Q: The target is a bacterial reverse transcriptase (RNA-dependent DNA polymerase).

Target sequence: MLTSLHHLIDCEWMLEAYRLTRKDGAPGIDGMMATDYEANLEANLGDLLARIKSGRYIAPPVRRHYIPKADGTERPLGIPTLEDKVAQRAILLLLEPIYETDCGFHGS

Starting minibinder: QDELTEAQQLAMNLLLKFALDHMPKNFPEFYKEVKPLIEKSEKTDDADEALKIYKQLIEVALKYQ

Predicted complex (target, then binder):
Amino acid sequence: MLTSLHHLIDCEWMLEAYRLTRKDGAPGIDGMMATDYEANLEANLGDLLARIKSGRYIAPPVRRHYIPKADGTERPLGIPTLEDKVAQRAILLLLEPIYETDCGFHGS
Amino acid sequence: QDELTEAQQLAMNLLLKFALDHMPKNFPEFYKEVKPLIEKSEKTDDADEALKIYKQLIEVALKYQ
């Protein structure tokens, strides 16, 4: 019996997760911009996938800073890295196809 | 030292364990609880809101282990 989703996470899955990840946000603590990541996209996603599958992936710290608001107060920001945003979306995509298969006949 | 970073790292570690080790109990209900939290996380940079979201993700992951 299948008891793990491990076999469903592959390079194509990571590419789709990347496609669905927002790219217009501020960079996280590693300073990685989407344009920089895309310069070696498949290699970067392949390395991320390997870290996830081997259990070596550890989310890097969020980047914290404060920005002023129009009313004079400050808004605290915590910005994850691009790779962590991709990893979060990859988890969601892995879950979504299993759910969609169960409901596909009626159209959700 | 950062409570937000600790919550983020724990939430991600727990969620990725479902992908590596075994599916969560009651998978459709797990998805229904996780999806809005991840989507909300993607839409916000606010540190206080993000902390609440990561804490909720931790609670959901532990509930379905």

A: All structures and binding changes here are computed predictions, not laboratory measurements.

Q: In which direction does the first step, T5W/D46I, push predicted binding?

A: Sharply downward. Originally, binder Thr5 rests against target Pro61, and binder Asp46 grazes target Arg75, Pro76 and Leu77. The variant cannot be placed reliably, so contacts cannot show which replacement is responsible. The starting design remains the template, the best so far.

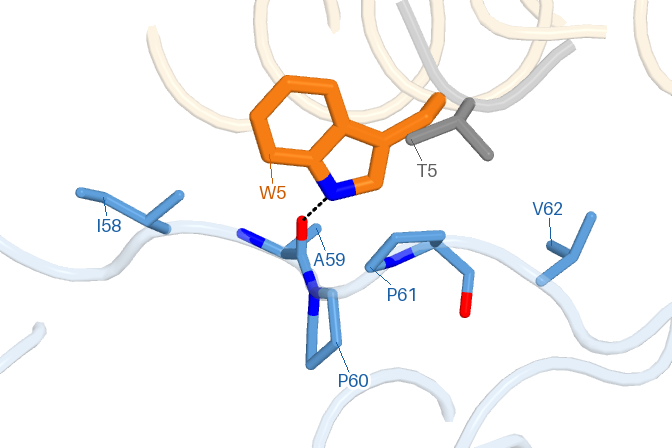
T5W near target Pro61 and Val62, with the old side chain gray, the new one orange and target residues blue. Here and below, any dashes link polar atoms that lie close in one sampled model; the text counts only contacts that most of the models share.

Q: Is the D21N variant worth synthesizing if my goal is tighter binding?

A: Likely yes; it is predicted to bind better and becomes the template. In the binder's first helix, Asp21 only skims target Thr3 and Ser4, and Asn21 makes no lasting contact. Nearby, binder Phe18, Ala19 and Leu20 gain hydrophobic contacts while others disappear, so any benefit from removing the charge seems indirect.

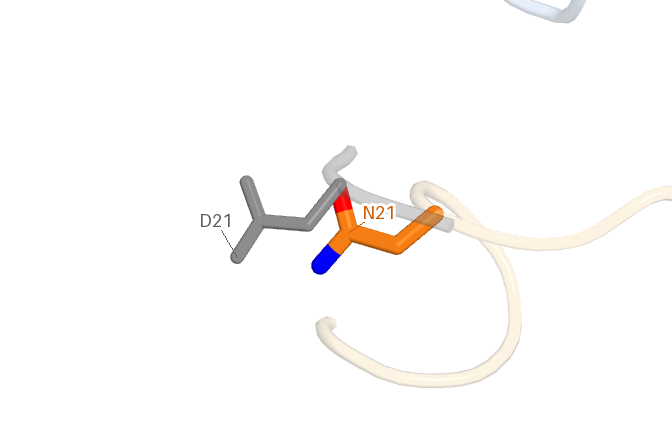
D21N, with no target residue close enough to draw.

Q: Relative to the template, is F18M/A50H a tighter or a looser binder?

A: Tighter, by prediction, and both replacements carry forward. Binder Met18 gives up Phe18's contact with target Leu95. In the third helix, where Ala50 had no steady partner, His50 hydrogen-bonds to the backbone of target Gly78 and meets Pro80. That longer, polar reach could explain the gain, but neither replacement is tried alone.

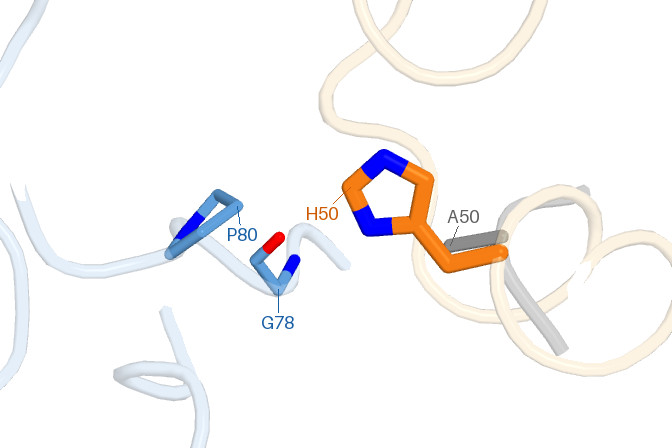
A50H beside target Gly78 and Pro80.

Q: In what direction, if any, would Q9R/L20K move binding?

A: Downward, in the model, so the template stays. Binder Arg9 keeps Gln9's contacts with target Ile58 and Ala59, whereas Lys20 loses Leu20's hold on target Ile52 and Leu94. A charge probably suits that hydrophobic patch poorly, although binder Gln8 and Met12 also lose contacts and the replacements are not separated.

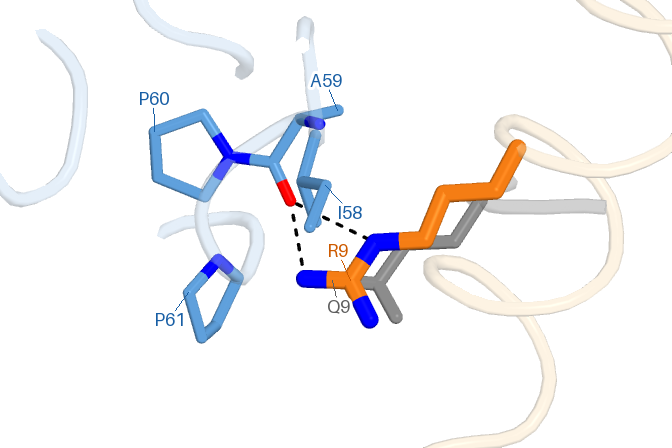
Q9R beside target Ile58 and Ala59.

Q: Rate K35E as a modification to binding.

A: Predicted to be neutral, and not kept. In the binder's second helix, Lys35 and Glu35 both lean on target Leu92. The contact probably uses the side chain's carbon stem, leaving the charge unimportant.

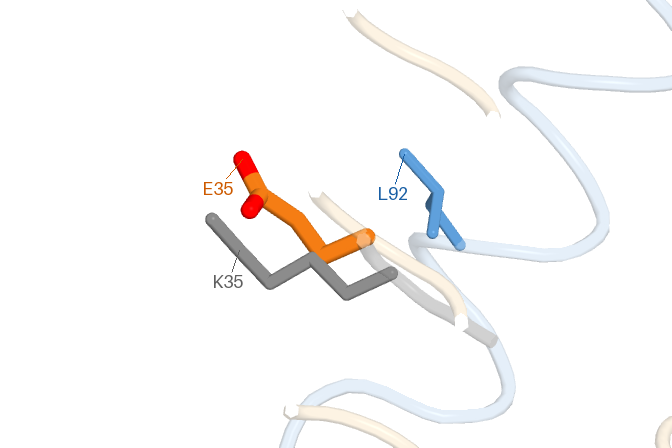
K35E beside target Leu92.

Q: Which way does Q9L/V34A push binding?

A: Far downward, the prediction says, and both are dropped. Binder Leu9 still touches target Ala59 but loses Gln9's hydrogen bond to its backbone and the contact with Ile58. Binder Ala34 no longer reaches target Leu95 as Val34 did. Thinner hydrophobic packing may be the cost, though either replacement could be responsible.

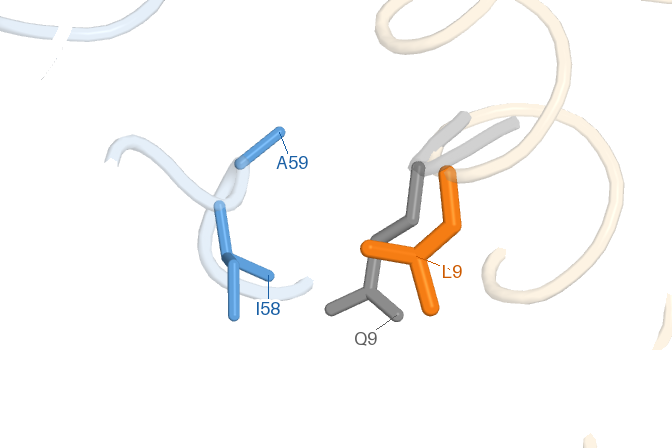
Q9L beside target Ile58 and Ala59.

Q: Is L15K worth synthesizing for tighter binding?

A: No, it is expected to bind much worse. Binder Leu15, in the first helix, lies against target Ile91. Lys15 keeps that contact and adds a hydrogen bond to target Gln88, which probably cannot repay the cost of burying a charge against a hydrophobic surface. Leucine stays.

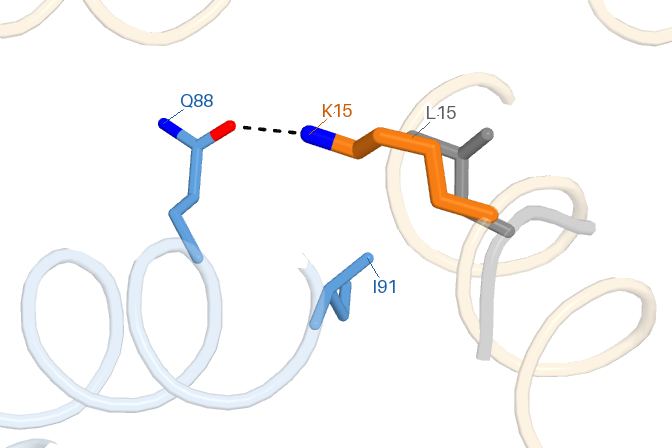
L15K beside target Gln88 and Ile91.

Q: Is Y31E a tighter or a looser binder than the template?

A: Looser, as modelled, so tyrosine stays. Binder Tyr31 spreads across target Leu95, Glu96 and Pro97, while Glu31 reaches only Leu95. Losing the broad ring probably matters, and a negative charge near target Glu96 may add to the penalty.

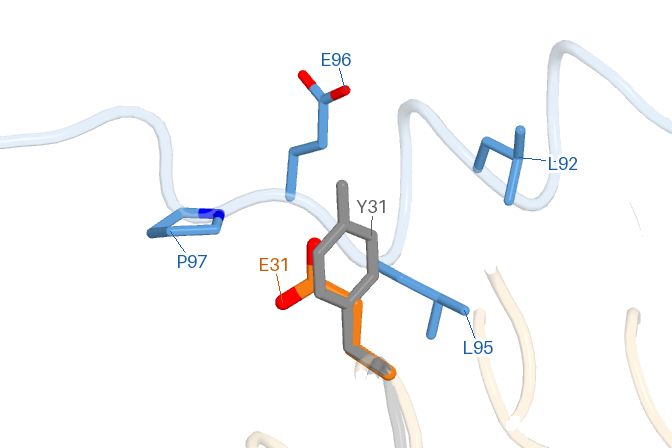
Y31E beside target Leu95, Glu96 and Pro97.

Q: Where, if anywhere, would Q8R move binding?

A: Upward, by prediction, making this the new template. Binder Gln8 touches target Ala59 and hydrogen-bonds to Asp84 and the backbones of Pro60 and Val62. Arg8 instead forms a salt bridge with target Asp84, hydrogen-bonds to its backbone and to Gln88, and lies against Pro80, which binder His50 releases. A long, positive side chain appears well matched to this acidic spot.

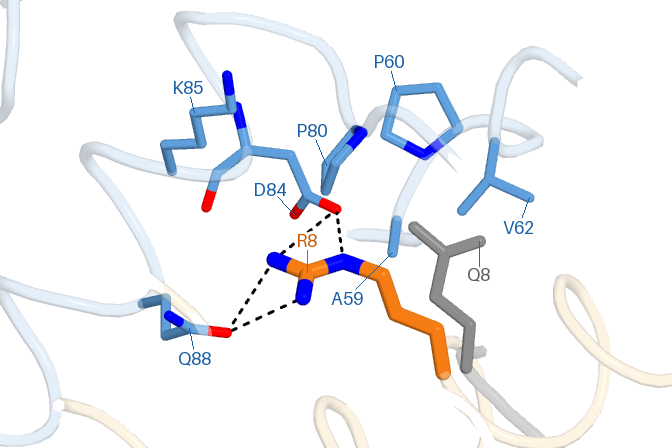
Q8R among target Pro80, Asp84 and Gln88.

Q: How would you rate Q9K?

A: Most likely neutral for predicted binding, so the template stands. Binder Lys9 loses Gln9's hydrogen bond to the target Ala59 backbone but nestles against Ile58 and Ala59. That bond seems dispensable, at least when a long side chain covers both residues.

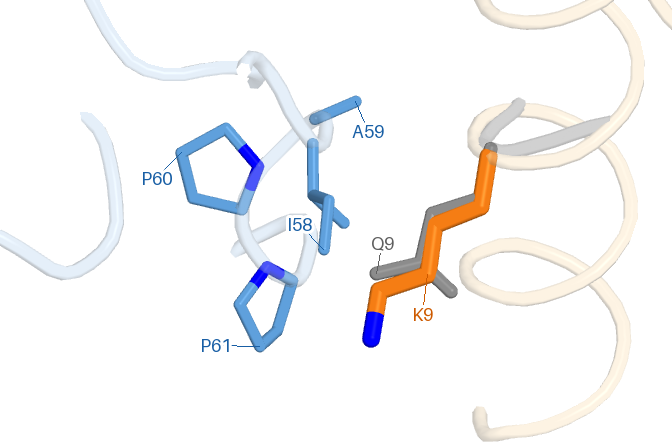
Q9K beside target Ile58 and Ala59.

Q: In which direction does A47P push binding?

A: Downward, in the prediction, and alanine stays. Binder Ala47, in the third helix, makes a backbone-to-backbone hydrogen bond with target Pro76. Pro47 still touches target Pro76 and Leu77 but has no amide hydrogen to donate, which probably explains the loss.

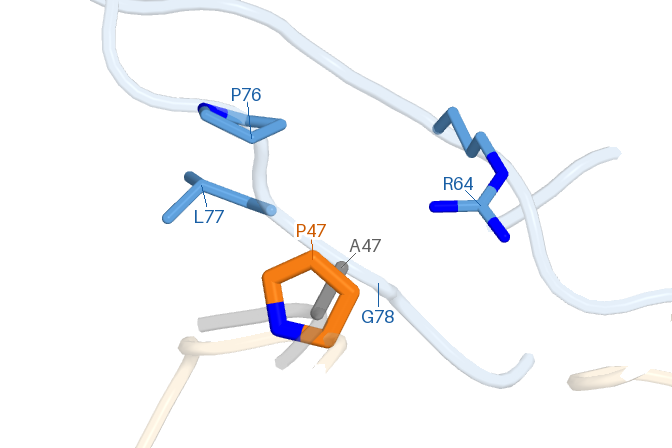
A47P beside target Pro76 and Leu77.

Q: Would F27M be worth synthesizing?

A: Probably not; predicted binding looks unchanged, and the template is retained. Binder Phe27 touches target Leu5 and Leu95, and Met27 keeps only Leu95. A flexible hydrophobic side chain apparently serves about as well as the ring.

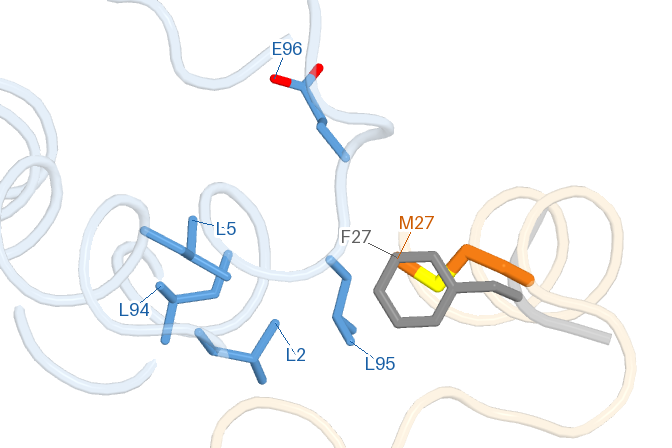
F27M near target Leu5 and Leu95.

Q: Does L16Y/E42L bind more tightly or more loosely than the template?

A: Far more loosely, the model predicts, so neither is kept. Binder Tyr16 adds target Ile52 and Ala87 to Leu16's contacts with Tyr57 and Ile91. Binder Leu42 trades Glu42's salt bridge with target Arg89 for packing against Lys85, Gln88 and Arg89. Crowding at position 16, the missing charge pair, or both could outweigh the extra contacts.

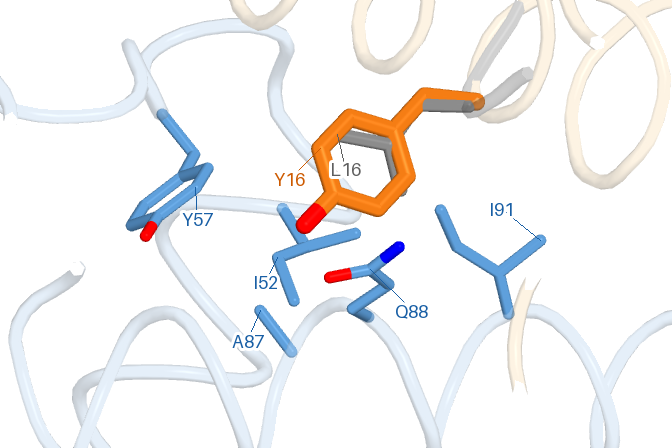
L16Y among target Ile52, Tyr57, Ala87 and Ile91.

Q: In what direction, if any, would E39R move binding?

A: None; predicted binding stays put, as does the template. Binder Glu39 only brushes target Arg89 and Leu92. Arg39 sits more fully against both but brings its positive charge close to Arg89, so packing and repulsion may cancel.

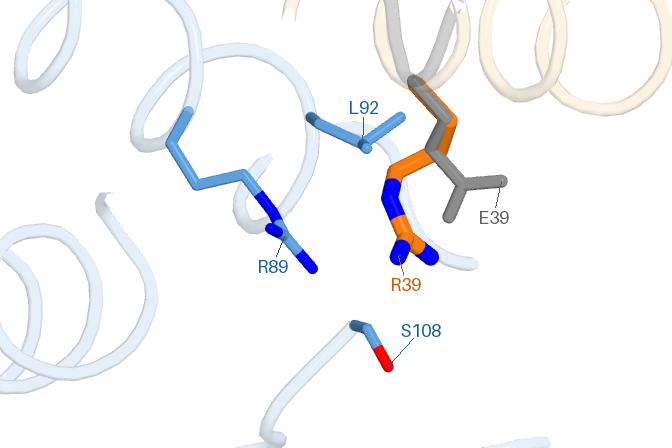
E39R beside target Arg89 and Leu92.

Q: Rate R8H/H22V as a modification.

A: Harmful, according to the prediction, and not adopted. Binder His8 touches target Ala59 and hydrogen-bonds to Asp84, but lacks Arg8's salt bridge and its links to Pro80 and Gln88. In a binder loop, Val22 just skims target Thr3, where His22 had no stable contact. Losing arginine is the likelier cause, though this step does not isolate it.

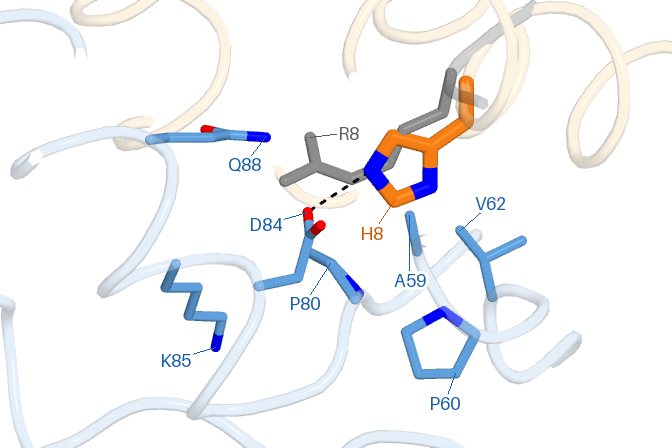
R8H near target Ala59, Asp84 and Gln88.

Q: Which way does H22N push binding?

A: Nowhere, as computed, so histidine stays. Neither His22 nor Asn22 in the binder's loop holds on to the target, leaving little to gain or lose.

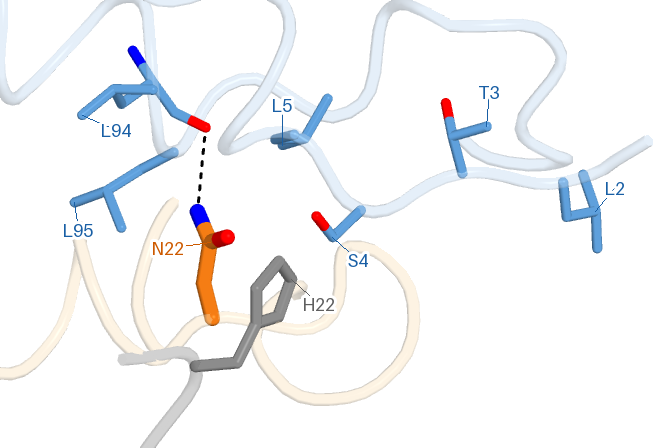
H22N near target Thr3, Ser4 and Leu5.

Q: Is H22E worth synthesizing for tighter binding?

A: Probably not; binding is predicted to match the template, which is kept. Like His22, binder Glu22 finds no consistent partner on the target, so even a negative charge seems tolerated here.

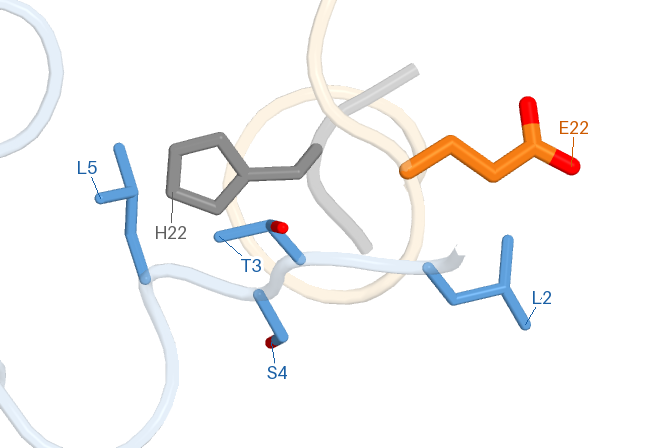
H22E near target Thr3, Ser4 and Leu5.

Q: Which design is best overall?

A: The one carrying Q8R/F18M/D21N/A50H. It has a confidently modelled interface and is predicted to bind far better than the start.

Its sequence: QDELTEARQLAMNLLLKMALNHMPKNFPEFYKEVKPLIEKSEKTDDADEHLKIYKQLIEVALKYQ

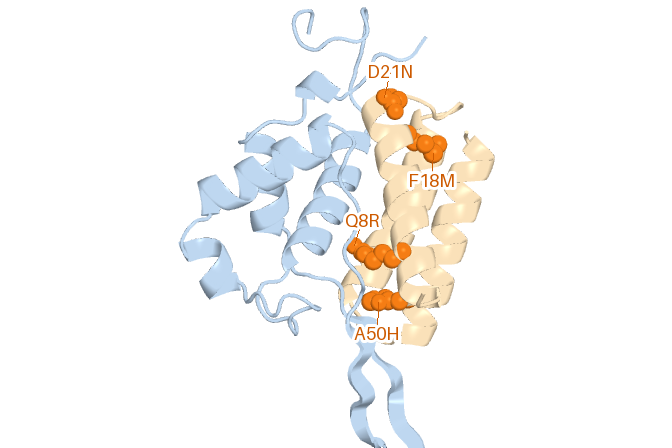
The final complex, with the target pale blue, the binder pale orange and side chains that differ from the start as orange spheres.

Q: What does this target want from a binder?

A: The predictions favor hydrophobic cover for target Ile91, Leu92, Leu94 and Leu95, supplied by binder Met12, Leu15, Leu16, Leu20, Phe27, Phe30, Tyr31 and Ile38. Single replacements support leucine at 15 and a broad ring at 31, while 27 accepts methionine.

Around that core, they favor complementary charges, most clearly binder Arg8 against target Asp84. Binder Asp2, Glu42 and Asp46 also pair with target Arg64, Arg89 and Arg75, though none is varied alone. The target's Pro76–Gly78 stretch takes backbone hydrogen bonds from binder Asp45, Ala47 and His50. Asparagine is preferred over aspartate at binder position 21, while positions 9, 22, 35 and 39 tolerate some variation.

The predictions argue against lysine at 15, glutamate at 31 and proline at 47. Paired replacements also suggest caution about adding bulk at 5 or 16, charging 20, shrinking 34, or removing the acids at 42 and 46.